# Ranking nanobody variants against a bacterial gas vesicle protein

The target is a bacterial gas vesicle protein: MYTYAFFKSPKHPLQLTEGIAGDLAVIERGVLSALVEPDLEFENIQNDDTQLVQAVLTHDRVICDLFWQVTILPLRFGTQFLSYDRLIDHLSENHEKYLEKLNQLEGKAEYRLKLTPIELELPANPETNGSMKGRDYFQAKKQQYQARLDQQDQQQQELQQILSEIEQVYPNTKLKEGADGIDKLYLLIDKREEMTLYQHLNEWQNQYPHWEMGLGEALPPYHFV

The starting nanobody, numbered sequentially along its chain: EVQLVESGGGLVQPGGSLRLSCAASGFSLSRFANSWVRQAPGKGLEWIGRISEDGSTDYNPSLKSLVTISRDNSKNTLYLQMNSLRAEDTATYYCATEIRLSEWPPKVYWGQGTTVTVSS

Here is the predicted structure of the unmutated complex.
């Protein structure tokens, strides 16, 4: 049983689209519900790179569409239960835990903040100026090297200050270093406070000129489940 | 259905400008980083640039002054603006979506491409 998310059973109809390969269904157990794709043969998908990519994109769209209708616990791509009965047992066994998590997530979204160091312009490379004499050439090269070290040190100091200030305002954060070496911060914030978040971001961006700060759109709470 | 569909290609004179579009369906472009890539006849792939989830852009240094990438999230469409076109810009232009799975290697989903011919 391929499963997308858990949520509290809504009092209104959901607008459901097509899933990865077919129709979506809602399985209810008490006040909890699961969004599933009952006829999905996932094993066939994971052995085909093209189908795998399309399935991931569809899974994410299904999660995002549901997130805007109801508070959800999004599940990771590829989450399956062995049967309908196993899913019902899982919901029963975790009923209070999932209700508590869903209550904590109500009205909230995950925001991704990307922190990218900005390269500063350095003094001109002395090798491109063929008129420089030996001593002057070496002095210019030392100045360029020192400027690079000063830039790196200042950027590291600013990063620590930025992280400290963010944690003081938003204690519910998770830092992850990406494979590209770019630090990413995940914030769980009430959607009604999104404008305040943009205001803080603008203030931090002005205060820390050696960093570019990129904020993504509101997302399902993938990192806070 | 998941699709990336490029359009806006065609014949353009040297020195001209052209805007390419990439319409996405079945997923949201803003969830992922998106790129433009081109392939001239008989050549390898050349990366043009990238727009991140947050709207920040990064370009191939050799093309940086000639191209602009933008995204309209309300239309789920990626754009490539090209200026001062030359014969060497004749290529098939692809949009691509970079997909990062926590349990899998990064993958790229490609559009079908649109052909730009720069000729007098």

Every structure and binding effect here is computed rather than measured.

## Round 1: p.Asp54Ser and p.Trp104Tyr

Binder Asp54 in CDR2 rests against target Gly214 and Leu215, while Trp104 in CDR3 touches target Leu52. The double mutant comes out about level in the prediction, so the starting design remains the baseline. Ser54 keeps only Gly214, and Tyr104 adds target Val56, so small losses and gains may cancel.

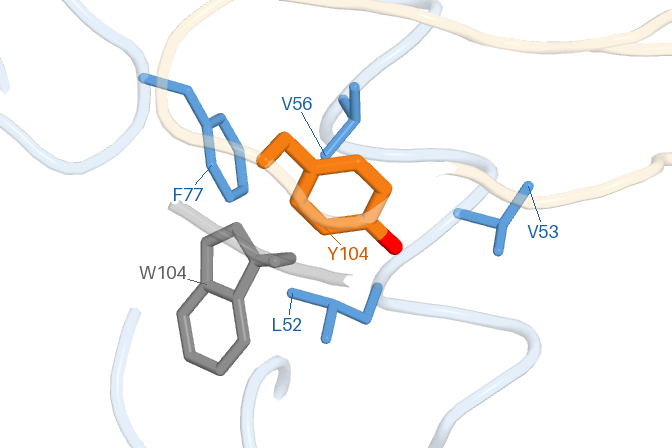
p.Trp104Tyr, with the old side chain gray, the new one orange and target Leu52, Val56 and Phe77 blue. Here and below, any dashes link polar atoms that lie close in one sampled model; the discussion ignores those that don't recur across predictions.

## Round 2: p.Arg31Tyr

Arg31 in CDR1 forms a salt bridge with target Asp60 and touches Cys64 and Leu219. With tyrosine, predicted affinity is far lower. The variant cannot be placed reliably, perhaps because a neutral ring cannot replace the charge pair.

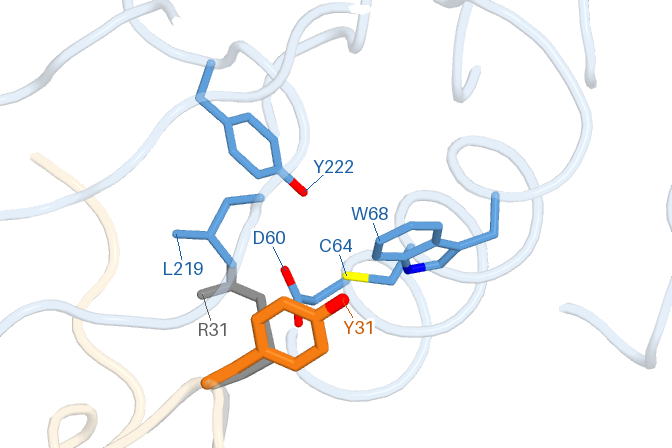
p.Arg31Tyr overlaid on the baseline pose, near target Asp60, Cys64 and Leu219.

## Round 3: p.Glu53Lys

Glu53 in CDR2 makes a salt bridge with target Arg112. Reversing its charge puts the design far behind in the prediction. No dependable binding mode emerges, plausibly because attraction has become repulsion.

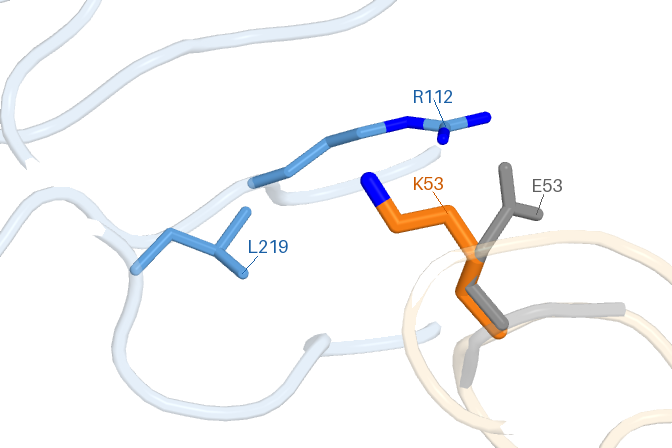
p.Glu53Lys overlaid on the baseline pose, near target Arg112 and Leu219.

## Round 4: p.Arg100Asp and p.Glu103Asp

In CDR3, Arg100 has no stable partner and Glu103 only grazes target Phe77. The pair comes out ahead in the prediction and enters the baseline.

Asp100 forms salt bridges with target Arg112 and Lys184, plus a backbone hydrogen bond with Arg112, while Asp103 pairs with target Arg76. Elsewhere, binder Tyr109 gains a hydrogen bond to target Gln54, and binder Asn73 loses one to target Glu217. Well-placed acids probably suit this basic surface, though neither mutation can be credited alone.

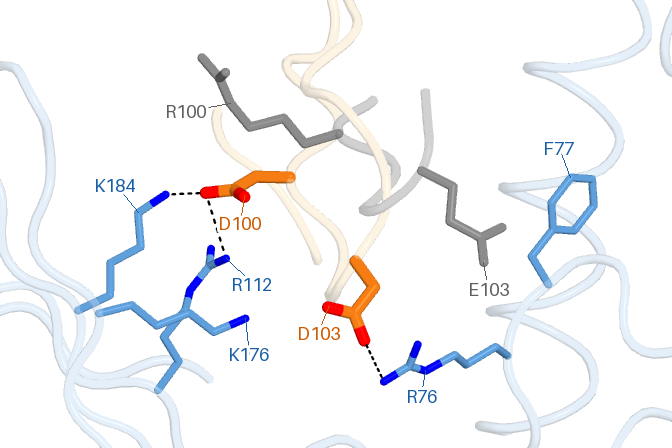
p.Arg100Asp and p.Glu103Asp with target Arg76, Arg112 and Lys184.

## Round 5: p.Phe32Arg

Phe32 in CDR1 lies against target Leu57. Arginine lowers predicted affinity and is not kept. It still touches Leu57 and adds a salt bridge with target Asp60, but that may not repay the cost of losing a ring and bringing a charge beside a hydrophobic residue.

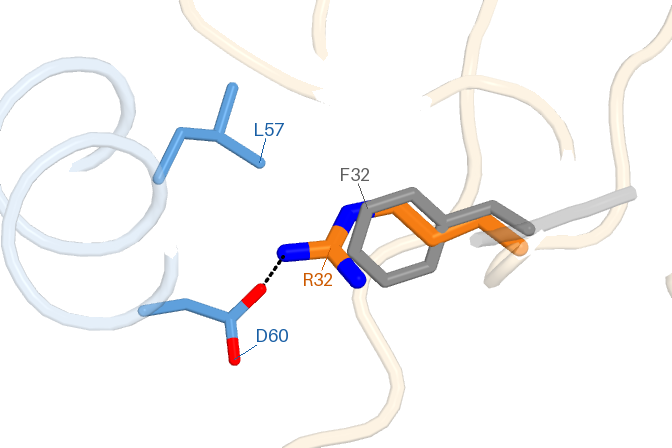
p.Phe32Arg beside target Leu57 and Asp60.

## Round 6: p.Arg31Lys

Binder Arg31 still pairs with target Asp60 and touches Leu219. Lysine, also positive, falls far behind in the prediction and yields no trustworthy pose. Charge alone seems insufficient: arginine's reach and flat, hydrogen-bonding guanidinium group may both matter.

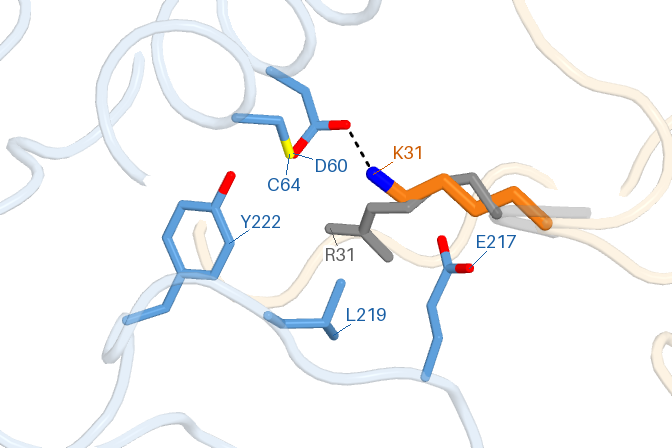
p.Arg31Lys near target Asp60 and Leu219.

## Round 7: p.Arg31Trp and p.Trp104Leu

Binder Arg31 engages target Asp60 and Leu219, and binder Trp104 now covers target Leu52, Val56 and Phe77. Replacing both gives much lower predicted affinity, with no settled placement. Losing arginine fits the earlier results at position 31, but the smaller leucine could also contribute.

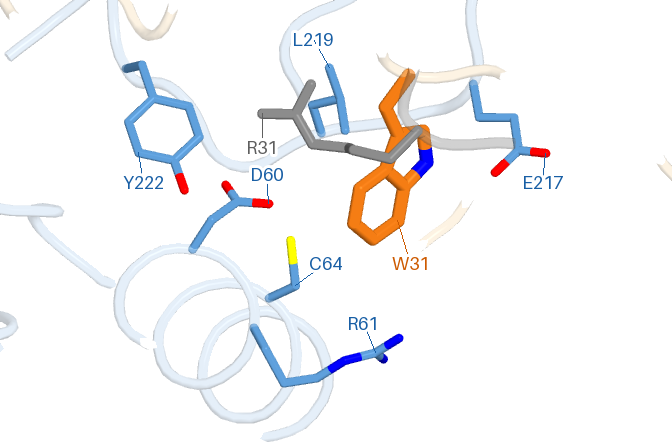
p.Arg31Trp near target Asp60, Cys64 and Leu219.

## Round 8: p.Ser102Asp

Ser102 in CDR3 hydrogen-bonds to target His223. Predicted affinity is essentially unchanged with aspartate, so serine stays. Asp102 keeps that bond and adds another to target Tyr186, a gain possibly offset by the cost of stripping water from a carboxylate.

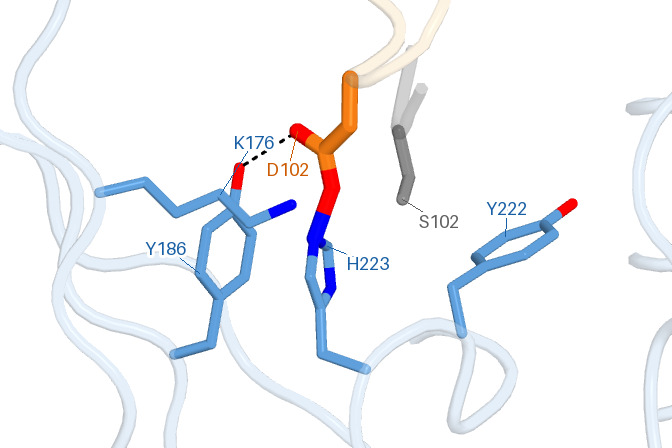
p.Ser102Asp with target Tyr186 and His223.

## Round 9: p.Leu101Ile

Leu101 in CDR3 sits against target Asp60. Its isomer comes out ahead in the prediction and joins the baseline. Ile101 retains Asp60 and also reaches target Tyr222, although binder Lys107 loses touch with target Val53. Branching closer to the backbone probably fits this space better.

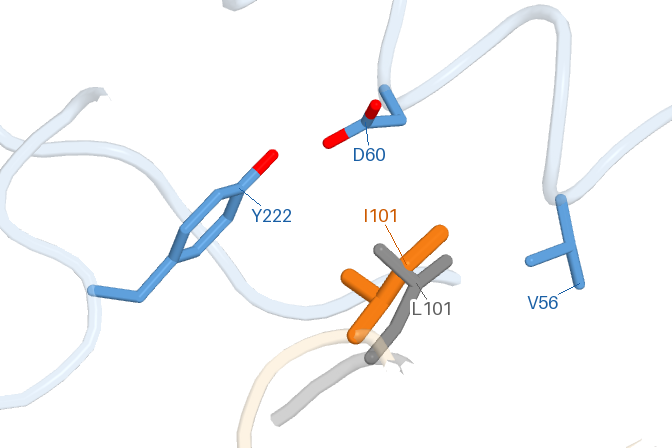
p.Leu101Ile among target Val56, Asp60 and Tyr222.

## Round 10: p.Glu53Lys

In this baseline, binder Glu53 forms salt bridges with target Arg112 and Lys114. Lysine again leaves predicted affinity far lower. This time a pose is available, and it puts Lys53 against the like charge of Arg112. Binder Asp100 also loses target Lys184, and binder Gly26 its hydrogen bond to target Arg61, suggesting that repulsion unsettles the wider interface.

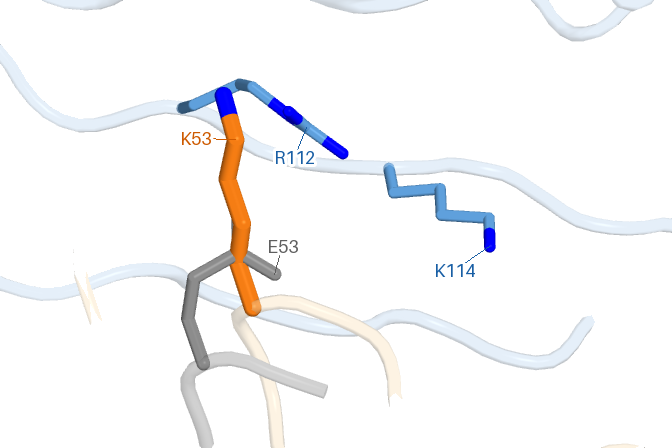
p.Glu53Lys beside target Arg112 and Lys114.

## Round 11: p.Phe32Leu

The ring of binder Phe32 contacts target Leu57. In the prediction, the leucine variant trails by a wide margin. Leu32 hardly reaches Leu57. Since arginine kept that contact and cost less, reach appears to matter here as well as hydrophobicity.

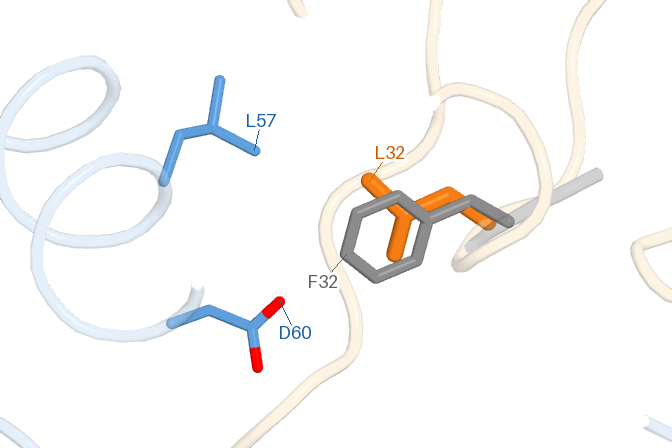
p.Phe32Leu near target Leu57 and Asp60.

## Round 12: p.Ile99Trp

Ile99 in CDR3 also leans on target Leu57. Predicted affinity drops sharply with tryptophan, and the binding geometry becomes uncertain. The bulky indole may not fit where several binder side chains already converge.

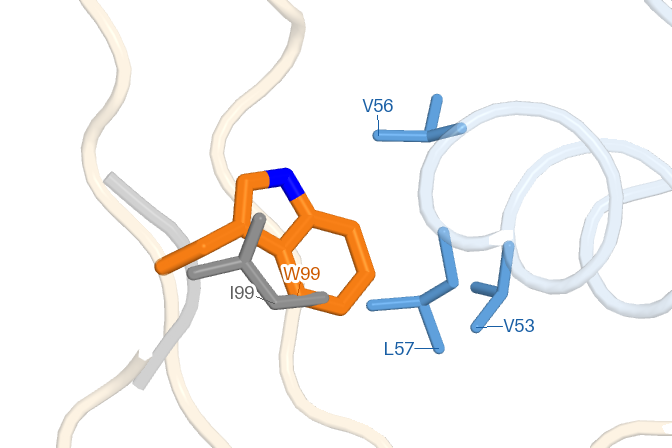
p.Ile99Trp near target Val53, Val56 and Leu57.

## Round 13: p.Phe27Arg

Phe27 in CDR1 is another partner of target Leu57. The arginine variant comes out far behind in the prediction. No convincing complex forms, perhaps because a charged group is poorly tolerated in this hydrophobic cluster.

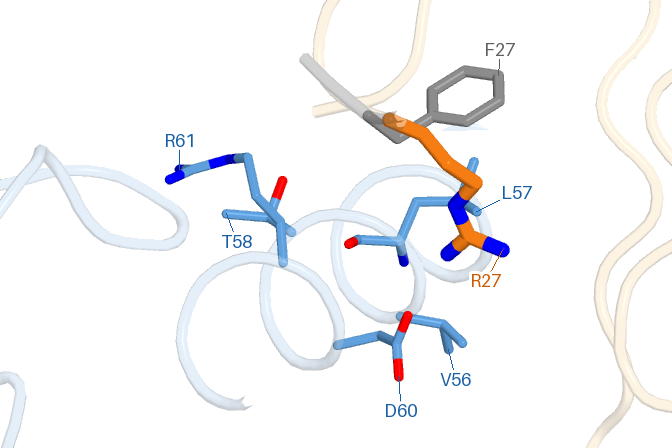
p.Phe27Arg overlaid on the baseline pose, near target Leu57, Asp60 and Arg61.

## Round 14: p.Trp104Tyr and p.Tyr109His

Binder Trp104 touches target Val56 and Phe77. Framework Tyr109 lies across target Val53, Gln54 and Leu57, hydrogen-bonding to Gln54. Together, the mutations give far lower predicted affinity.

Tyr104 keeps both partners, whereas His109 loses Gln54 entirely. This points toward the shorter histidine, especially as Tyr104 was tolerated in round 1, but neither mutation is tested alone.

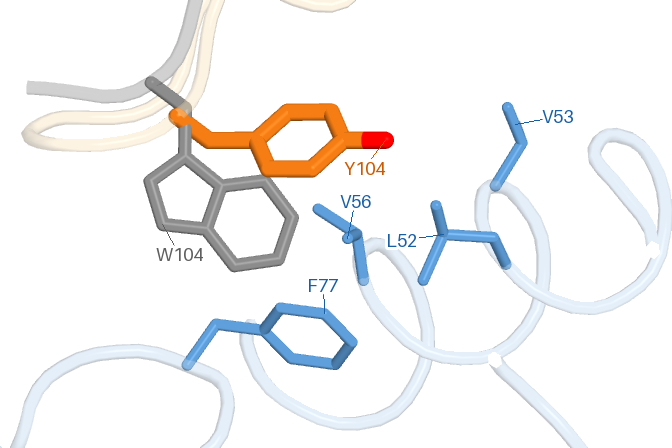
p.Trp104Tyr with target Leu52, Val56 and Phe77.

## Round 15: p.Phe27Ser

Serine replaces binder Phe27, whose ring rests on target Leu57. The variant lands well behind in the prediction, with a large loss and no reliable pose. With both a small polar residue and a long charged one disfavored, position 27 seems to need hydrophobic bulk.

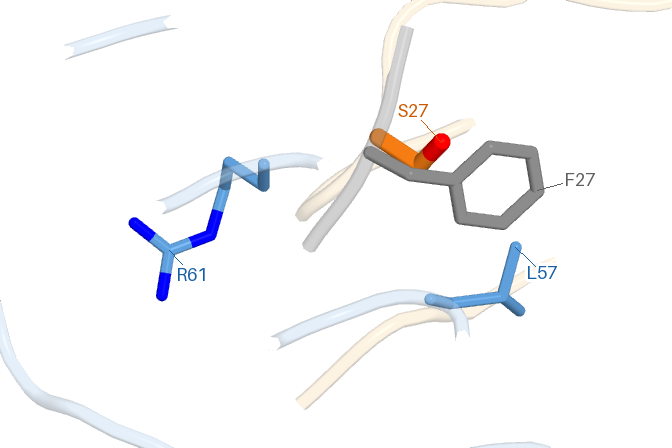
p.Phe27Ser near target Leu57 and Arg61.

## Round 16: p.Asp100Glu

Binder Asp100 pairs with target Arg112 and Lys184 and has a backbone hydrogen bond with Arg112. Predicted affinity is higher with glutamate, which enters the baseline.

Glu100 keeps only the Lys184 bridge, and binder Glu53 loses target Lys114. Meanwhile, binder Trp104 gains target His59, Arg76 and Tyr222. The extra methylene may let the loop settle so that tryptophan nestles more closely, outweighing the lost charge pairs.

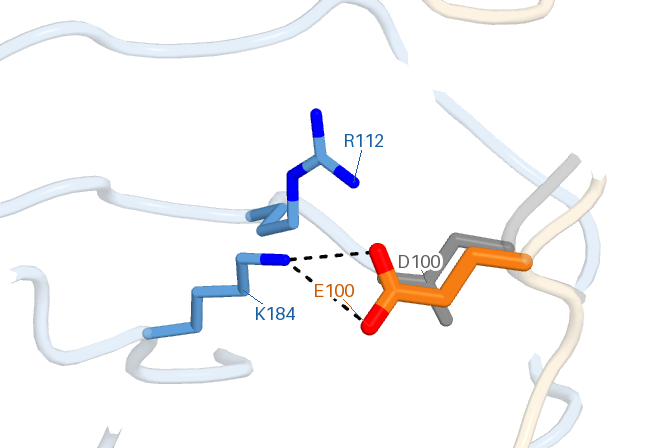
p.Asp100Glu with target Arg112 and Lys184.

## Round 17: p.Asp103Trp

Binder Asp103 forms a salt bridge with target Arg76. Tryptophan comes out behind in the prediction, so aspartate stays. Trp103 trades that bridge for contact with target Val56, His59, Phe77 and Tyr222, while binder Ile101 and Ser102 lose Tyr222 and binder Trp104 loses His59. The new ring seems to compete for surface its neighbors already cover.

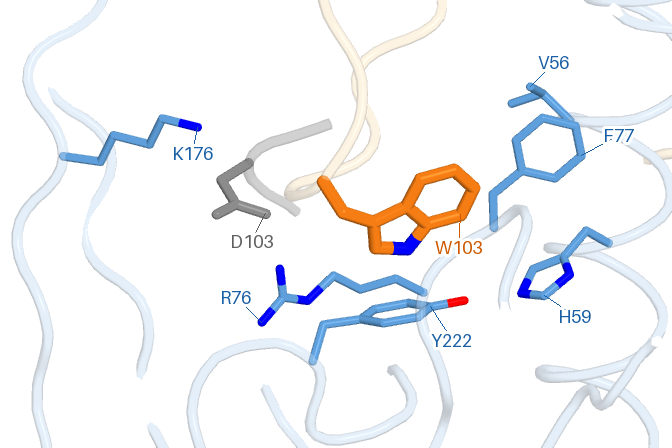
p.Asp103Trp among target His59, Arg76, Phe77 and Tyr222.

## The design with p.Arg100Glu, p.Leu101Ile and p.Glu103Asp

The highest-ranked design is: EVQLVESGGGLVQPGGSLRLSCAASGFSLSRFANSWVRQAPGKGLEWIGRISEDGSTDYNPSLKSLVTISRDNSKNTLYLQMNSLRAEDTATYYCATEIEISDWPPKVYWGQGTTVTVSS

Its three mutations all lie in CDR3. It comes out far ahead of the start in the prediction, with a confidently modelled interface.

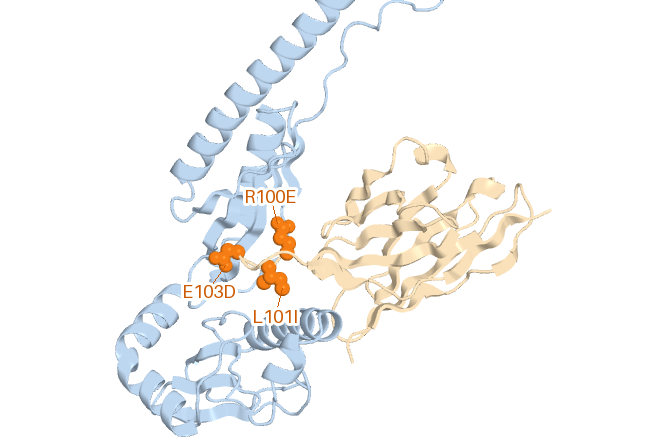
The whole complex, with the target pale blue, the binder pale orange and the mutated side chains as orange spheres.

## What this target wants from a binder

The predictions favor a hydrophobic cluster around Leu57 on the target's helix, built from binder Val2, Phe27, Phe32, Ile99 and Tyr109. They prefer aromatic rings at 27 and 32, a compact side chain at 99 and probably tyrosine at 109 to reach target Gln54. Binder position 31 does best with arginine facing target Asp60.

Opposite the target's basic residues, the predictions favor binder acids: Glu53 for Arg112, Glu100 for Lys184 and Asp103 for Arg76. Binder Ile101 and Trp104 supply close nonpolar contact around target Tyr222.

They disfavor replacing binder Arg31, even with lysine, putting positive charge at 53, removing the rings at 27 or 32, and adding tryptophan's bulk at 99 or 103. An added contact does not by itself raise predicted affinity, so weigh it against what the residue and its neighbors give up.